# Substitutions in a minibinder against an ArsR-type protein

The target was an HTH arsR-type domain-containing protein from Pseudomonadota.

Target sequence: MDEIFSKCDEATKFLKSFSNQNRLIILCCILDQKRNVTEITQLTGLPQASVSNQLALLRENKLIDCEKRHRERLYYIADPRVLEIMQLLHKFFCQ

Starting binder sequence: SDEEELERVIREFLQRIRREAESLSITEEAIEAWLDFFTLLINAYIKKLRTEGLAKNGQDEIRKVQELLEYAEKIFKIVFRQNIEQ

Computed backbone of the complex, before any changes:
């Protein structure tokens, strides 16, 4: 019983953490190129506060990370599962 | 009709995912989350195909949706393959 819930809980948590339309759009923006918050805001058309919040949530869950370059933070996909899933979805949604 | 065939194709896919999830002893709550996610993807793609005129006819639309369904099943297997190893 507990083992079953543990397996399902992790898979469901992973799914819920990235299956939001705004988070999917943000992930599309950084799939093939690292980008800062300003670039992501411009590409998505979302309010910058919303983009910043979504990036924080994705980073807190270790799905993305950032690196510092020339006084900017450049975000990228850090979880290999997320990378593989977004590469599959890119054909259908990120064009 | 093409619309009836498209609905059947989608329904059969979702039923197959449910059976696979049940064979992995996934809870009903988790199964519903996965079916809702795939339904979201399918409906969003059909809307994109129709809004942007990307399918030549109803049969082409079915074929393009079937391709998405193949990719969606890969997503399902990626997630549960890794979770089994934990």
């Amino acid at each position: 019983m507990d083992e079953i819930f543990s397996k399902c809980d992790e898979a469901t948590k992973f799914l819920k953490s990235f299956s939001n339309q705004n988070r999917l759009i943000i992930l599309c923006c950084i799939l093939d190129q690292k980008r800062n918050v300003t670039e992501i805001t411009q590409l998505t058309g979302l309010p910058q506060a919303s983009v910043s919040n979504q990036l924080a949530l994705l980073r807190e869950n270790k799905l993305i990370d950032c690196e510092k370059r020339h006084r900017e933070r450049l975000y990228y996909i850090a979880d290999p599962r997320v990378l593989e899933i977004m590469q599959l979805l890119h054909k259908f949604f990120c064009q | 009709s093409d619309e009836e065939e498209l609905e059947r194709v989608i329904r059969e896919f979702l039923q197959r995912i449910r059976r696979e999830a049940e064979s992995l002893s996934i809870t009903e709550e988790a199964i519903e989350a996965w079916l809702d996610f795939f339904t979201l993807l399918i409906n969003a793609y059909i809307k994109k195909l129709r809004t942007e005129g990307l399918a030549k006819n109803g049969q082409d639309e079915i074929r393009k949706v079937q391709e998405l369904l193949e990719y969606a099943e890969k997503i399902f297997k990626i997630v549960f393959r890794q979770n089994i190893e934990q």

All structures and binding outcomes here were computed predictions, not measurements.

## Around the target's Phe92 and Phe93

The first trial was Tyr45Glu, and predicted binding went down. On binder helix 2, Tyr45 had rested against the target's Phe92 and Phe93. The variant could not be placed reliably, but a carboxylate was probably a poor substitute for a ring on so nonpolar a patch. The starting sequence remained the working design.

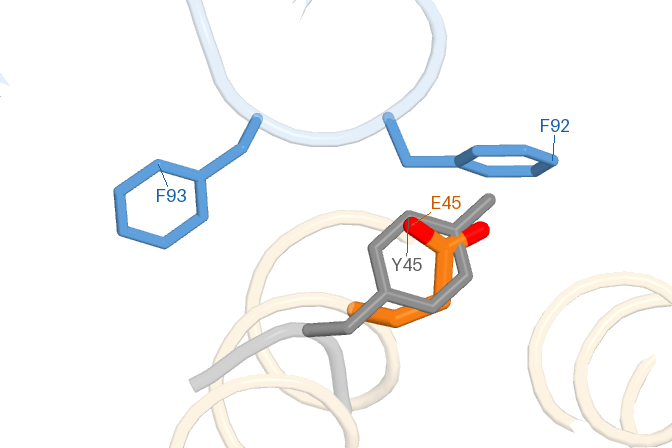
Tyr45Glu, with the old side chain in gray, the new one in orange and the target's Phe92 and Phe93 in blue. Only one of the repeated predictions is pictured each time, with dashes for its possible hydrogen bonds; only those that persist from model to model count as bonds in the text.

Versus the working design, Leu68Trp was predicted to bind worse. Leu68 had reached the same target phenylalanines from binder helix 3. The variant's pose was uncertain here too, so I could only suspect that the indole was too bulky. Leucine stayed.

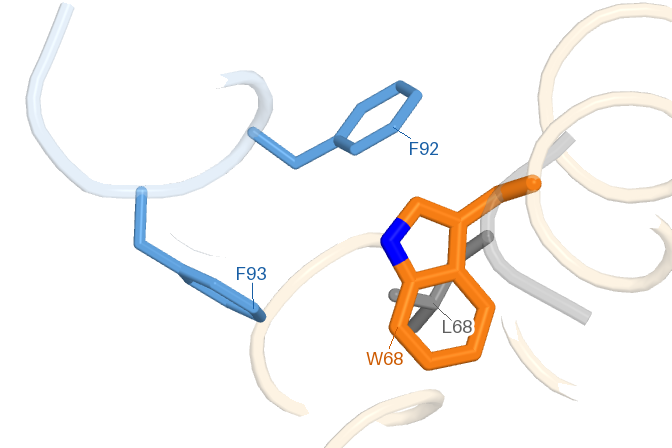
Leu68Trp beside the target's Phe92 and Phe93.

With Ser25Gly+Ala44Met, the complex was expected to form far more readily, and both substitutions entered the working design. In the binder's loop, Ser25 had grazed the target's Ile4 and Cys8, and glycine only brushed its Phe5. On helix 2, Ala44 had scarcely reached target Phe93, whereas methionine lay against both that ring and target Gln21. Binder Leu40 also picked up the target's Ser19 and Asn20. The longer, flexible side chain plausibly filled a gap, though glycine may have eased the loop, and neither was tested alone.

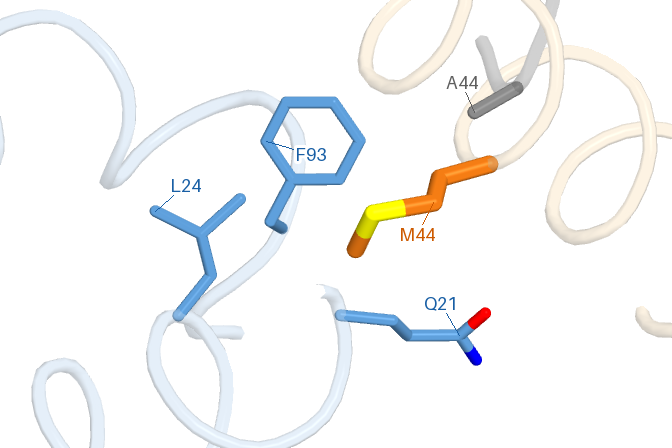
Ala44Met with the target's Gln21, Leu24 and Phe93.

## Along the target's N-terminal helix

Next came Asn83Ile, and predicted binding rose sharply. In the working design, Asn83 on helix 3 had lacked a stable partner. Isoleucine settled against the target's Ile4 and Lys7, likely suiting the hydrocarbon portions of both. Binder Thr27 and Ala30 also gained contact with target Cys8, and binder Ala33 with target Thr12. The substitution was carried forward.

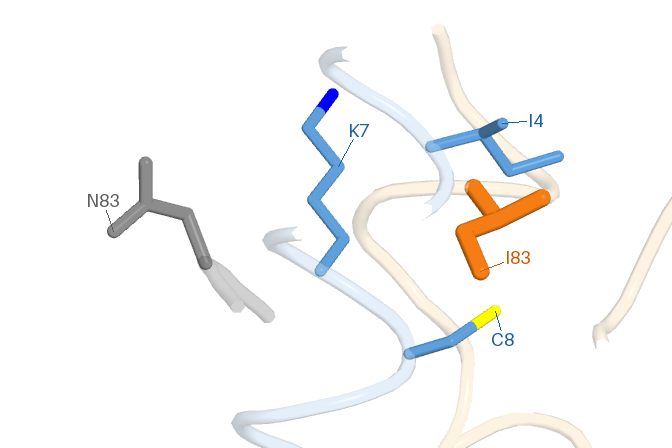
Asn83Ile, with the old binder overlaid on the new pose, near the target's Ile4, Lys7 and Cys8.

Compared with this working design, Gln82Glu bound about equally well in the prediction and was not kept. Gln82, on helix 3, had leaned on target Lys7 and made a backbone hydrogen bond to it. Glutamate kept the packing without that bond and came near target Glu10, whose like charge may have offset any attraction to the lysine.

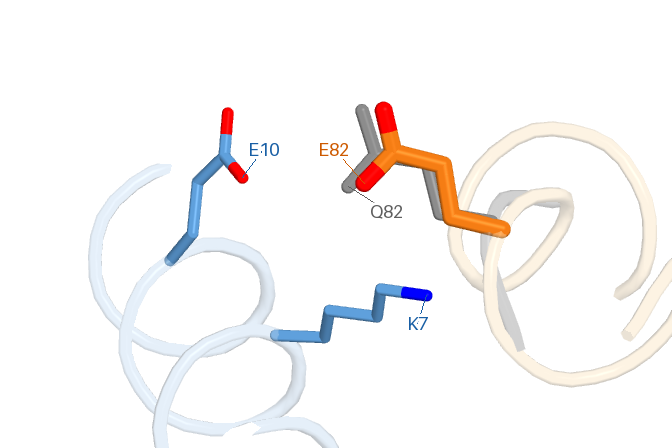
Gln82Glu with the target's Lys7 and Glu10.

When the binder carried Ala30Gln, the complex was predicted to form far less readily. Both side chains touched target Cys8 from helix 2, but binder Ala33, Val79 and Phe80 lost their respective contacts with the target's Thr12, Leu15 and Ala11. I inferred that the larger residue wedged closely set helices apart. Alanine stayed.

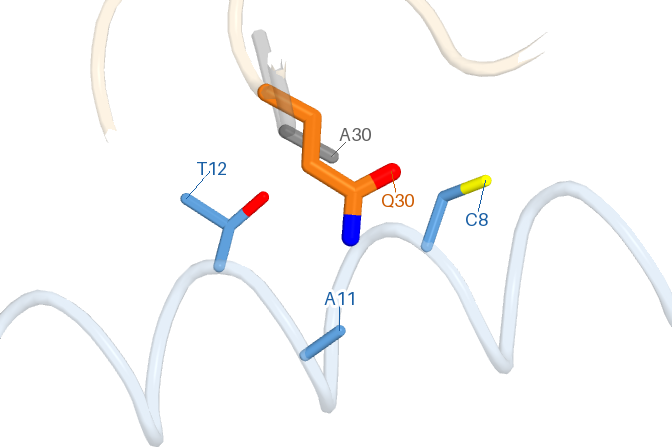
Ala30Gln beside the target's Cys8, Ala11 and Thr12.

For Phe37Leu, computed binding stayed about level. From helix 2, Phe37 had covered the target's Leu15, Phe18, Ser19 and Leu24. Leucine gave up Leu24 but held the rest, suggesting that an aliphatic side chain could do most of the ring's job. The working design kept phenylalanine.

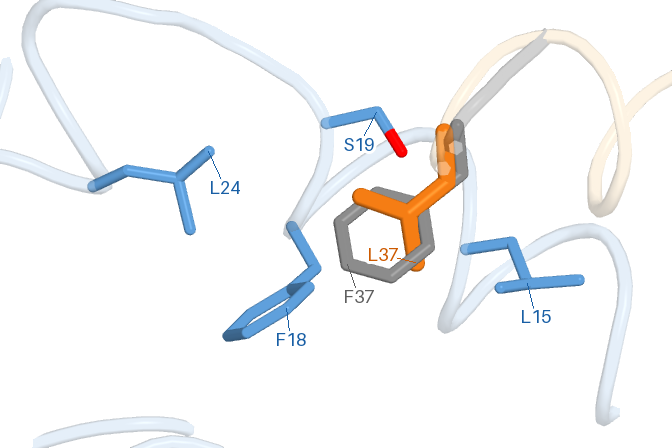
Phe37Leu among the target's Leu15, Phe18, Ser19 and Leu24.

Against the working design, Gln82Pro was predicted to bind better, and it was adopted. Proline preserved both the packing and the backbone hydrogen bond with target Lys7. Elsewhere, binder Lys48 gained a hydrogen bond to the backbone of target Gln95, and binder Ile83 reached target Cys8, although binder Tyr71 left target Lys91 and binder Glu29 approached the like-charged target Asp9. The local contacts did not explain the gain; perhaps proline's restricted backbone steadied the end of helix 3.

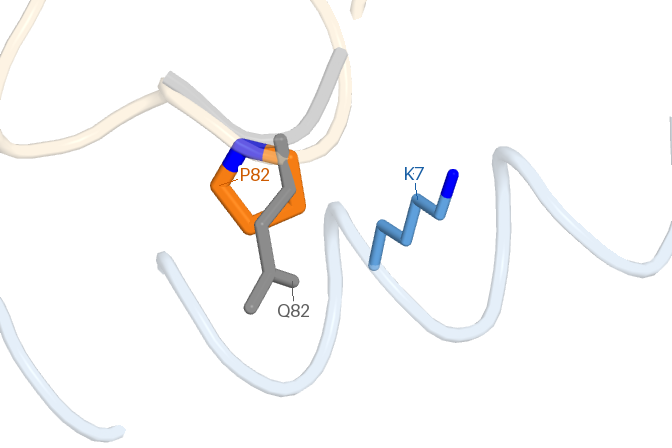
Gln82Pro next to the target's Lys7.

With Ile83Val, the complex was expected to form about as readily, and isoleucine was retained. The shorter valine still met target Lys7 but no longer reached the target's Ile4 or Cys8. Taken with the asparagine comparison, this suggested that nonpolar character mattered more here than reach.

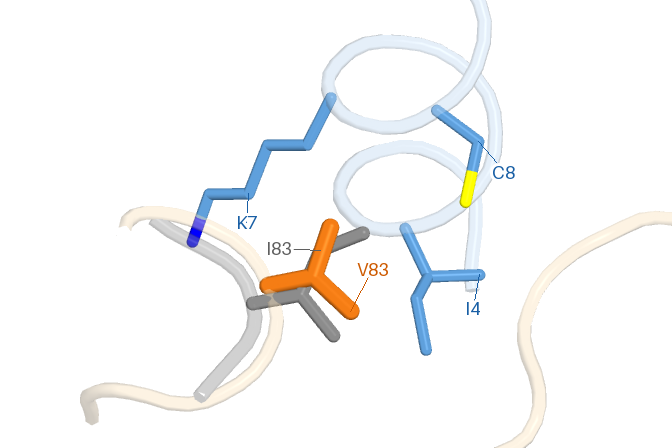
Ile83Val with the target's Ile4, Lys7 and Cys8.

## Facing the target's C-terminal helix

The next trial combined Tyr71Ala+Ala72Leu, and predicted binding fell steeply. On helix 3, Tyr71 had spanned the target's Leu88 and Phe92, while alanine kept only Phe92. Ala72 had made no lasting contact, and leucine merely skimmed target Leu89. Binder Trp34 gained contacts with the target's Ala11 and Phe14, while binder Glu29 lost its salt bridge to target Lys16, hinting at a wider shift. Losing the ring was a plausible cause, but the substitutions were not separated, and neither was kept.

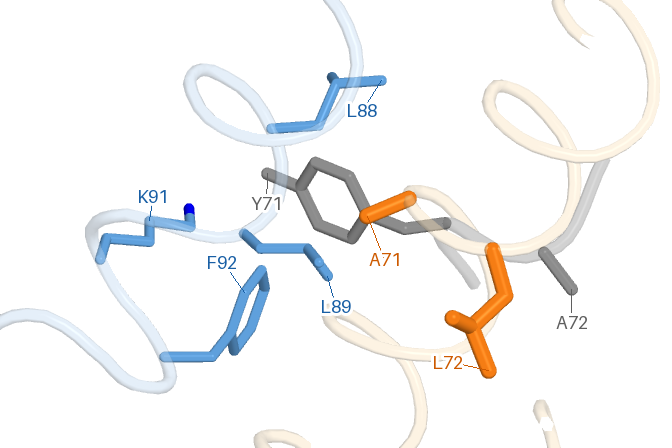
Tyr71Ala+Ala72Leu facing the target's Leu88, Leu89, Lys91 and Phe92.

Relative to the working design, Lys48Glu+Ile78Ala was modelled as binding far worse and was set aside. Lys48, on helix 2, had lain against target Phe92 and bonded to the backbone of target Gln95; glutamate, which cannot normally donate a side-chain hydrogen bond, only grazed the target's Phe92 and Phe93. Ile78, on helix 3, had covered the target's Arg81, Glu84 and Ile85, whereas alanine hardly reached Glu84. Either loss could have mattered.

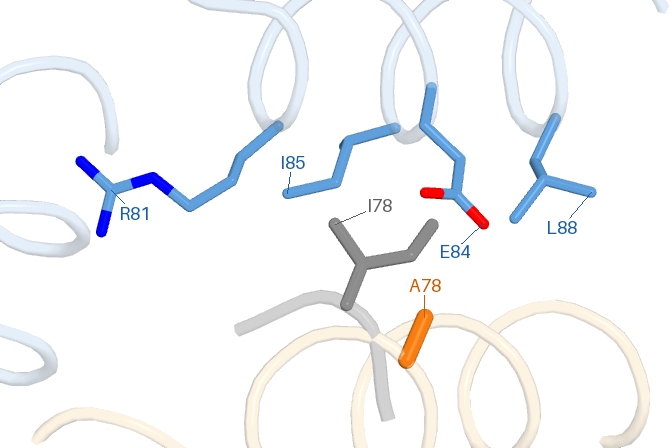
Ile78Ala near the target's Arg81, Glu84, Ile85 and Leu88.

## The binder's loop and helix 2

Given Ile26Val, the binder was predicted to form its complex less readily, so isoleucine stayed. Both loop residues touched target Cys8, leaving no clear local explanation. Farther off, binder Trp34 lost target Leu15 and binder Lys48 lost its bond to target Gln95, so the shorter side chain may have altered how the binder sat.

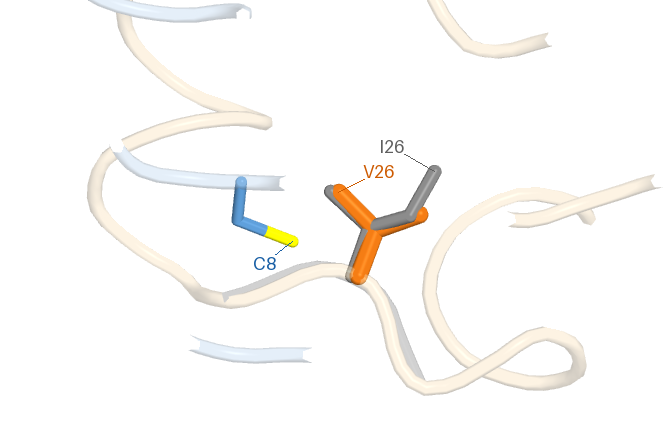
Ile26Val beside the target's Cys8.

With Ala30Gln+Leu40Val, computed binding dropped a long way, and the pair was discarded. Gln30 still touched target Cys8 and added a hydrogen bond to its backbone, but binder Thr27 lost that cysteine and binder Glu29 lost target Thr12. Val40 no longer held the target's Ser19 and Asn20 as leucine had. Since glutamine alone had already been very costly in the predictions, valine's share remained unknown.

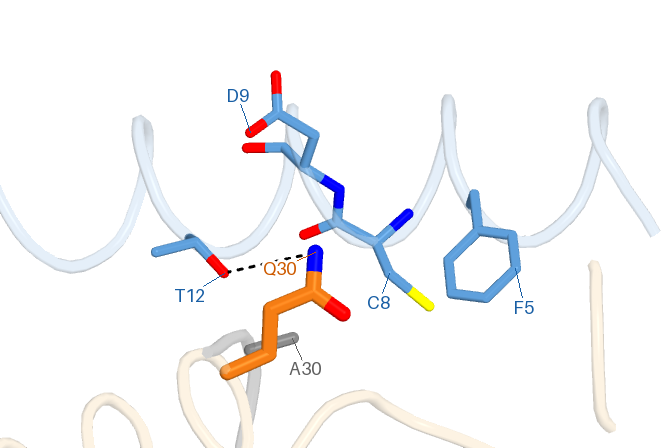
Ala30Gln with the target's Phe5, Cys8, Asp9 and Thr12.

Versus the working design, Glu29Lys+Phe37Tyr was predicted to bind far worse, and neither substitution was retained. Glu29 had touched target Thr12 and formed a salt bridge with target Lys16, despite lying near target Asp9; lysine paired with that aspartate instead. Tyr37 kept the target's Leu15, Phe18 and Ser19 but lost Leu24. Leucine had lost that same contact with little effect, so I suspected burial of the hydroxyl, the charge reversal, or both.

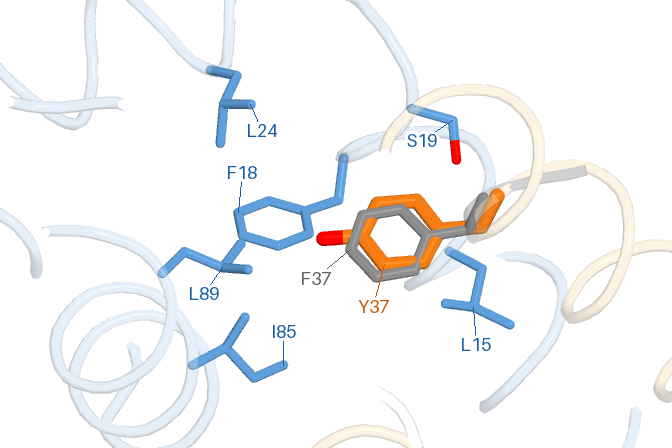
Phe37Tyr among the target's Leu15, Phe18, Ser19, Leu24, Ile85 and Leu89.

After Glu29Asp, the complex was expected to form about as readily as before. Aspartate just brushed target Thr12, giving up both the salt bridge to target Lys16 and the unfavorable approach to target Asp9, while binder Ala30 gained a backbone hydrogen bond to that threonine. These changes may have cancelled, or the bridge may have been worth little. Glutamate remained.

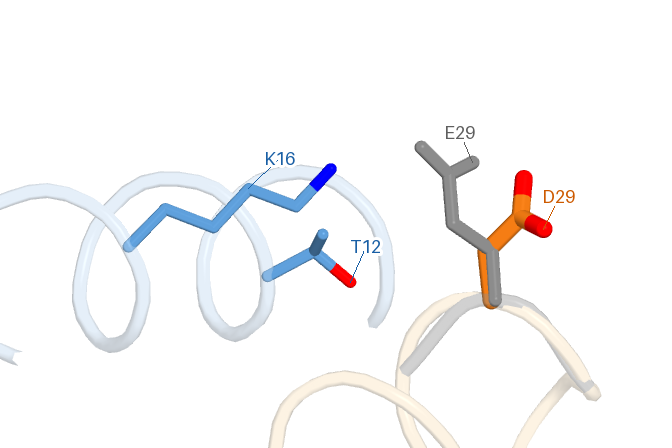
Glu29Asp near the target's Thr12 and Lys16.

## Nonpolar contacts at binder positions 68 and 34

Leu68Phe came next, and predicted binding went down. The ring added target Leu89 to leucine's contacts with the target's Phe92 and Phe93, but binder Lys48 lost its bond to target Gln95 and binder Ile83 lost target Cys8. Accommodating the extra bulk may have disturbed the fit elsewhere, and it was not adopted.

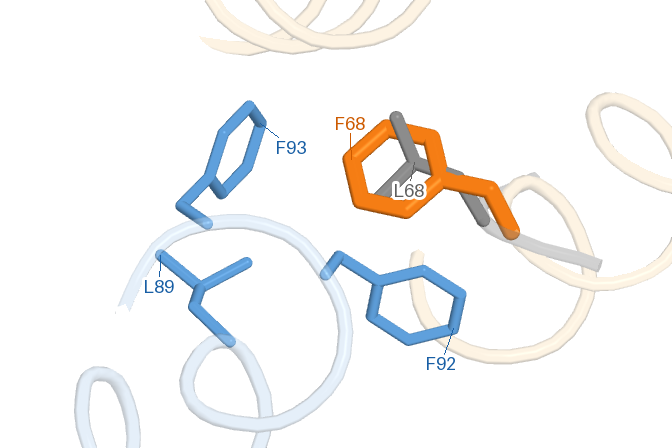
Leu68Phe against the target's Leu89, Phe92 and Phe93.

Compared with the working design, Leu68Val bound worse in the prediction. Valine held target Phe92 but fell short of Phe93. With tryptophan and phenylalanine also disfavored, the site appeared to prefer the size and shape of leucine, which stayed.

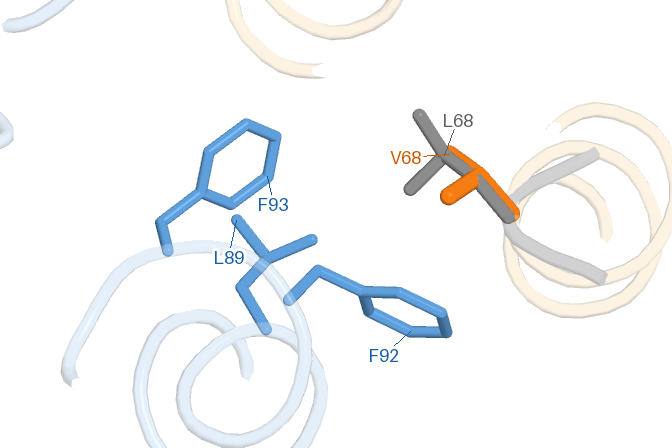
Leu68Val against the target's Leu89, Phe92 and Phe93.

With Trp34Tyr, the complex was predicted to form about as readily. Either ring rested on target Leu15 from helix 2, which apparently sufficed even though binder Lys48 lost its bond to target Gln95 and binder Val79 left target Phe14. Tryptophan was kept.

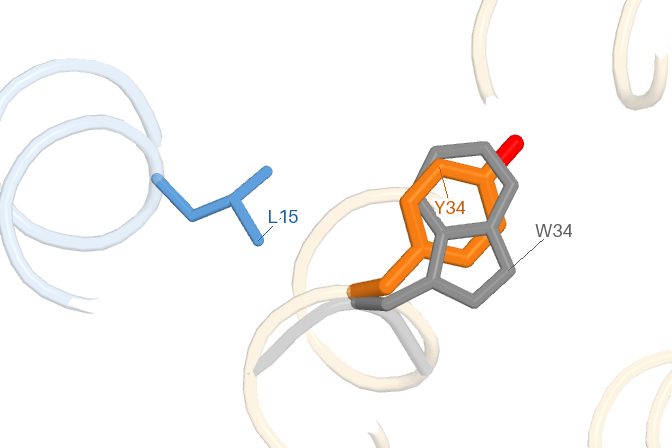
Trp34Tyr beside the target's Leu15.

## The whole interface

The best design overall carried Ser25Gly+Ala44Met+Gln82Pro+Asn83Ile and was predicted to bind far better than the start, with a confidently modelled interface.

Final binder sequence: SDEEELERVIREFLQRIRREAESLGITEEAIEAWLDFFTLLINMYIKKLRTEGLAKNGQDEIRKVQELLEYAEKIFKIVFRPIIEQ

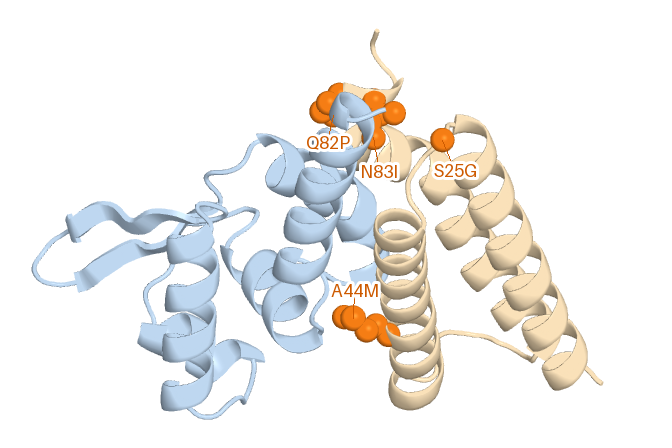
The final complex, with the target in pale blue, the binder in pale orange and side chains that differ from the start as orange spheres.

The predictions favored broad nonpolar packing against both terminal helices of the target. Toward its C terminus, that meant Tyr45 and a medium-sized Leu68 on the binder, with Met44, Lys48, Tyr71 and Ile78 supported only by paired substitutions. Binder Leu41 and Ile75 also packed there but were never varied.

Along the target's N-terminal helix, the predictions favored a binder with isoleucine at 26, a small alanine at 30, proline at 82 and isoleucine or valine at 83. They accepted tryptophan or tyrosine at 34, phenylalanine or leucine at 37, and either acidic residue at 29.

They argued against glutamate at 45, aromatic residues or valine at 68, valine at 26 and especially glutamine at 30. Less certainly, they disfavored trimming 71 or 78 to alanine, reversing the charge at 29 or 48, and adding a hydroxyl at 37.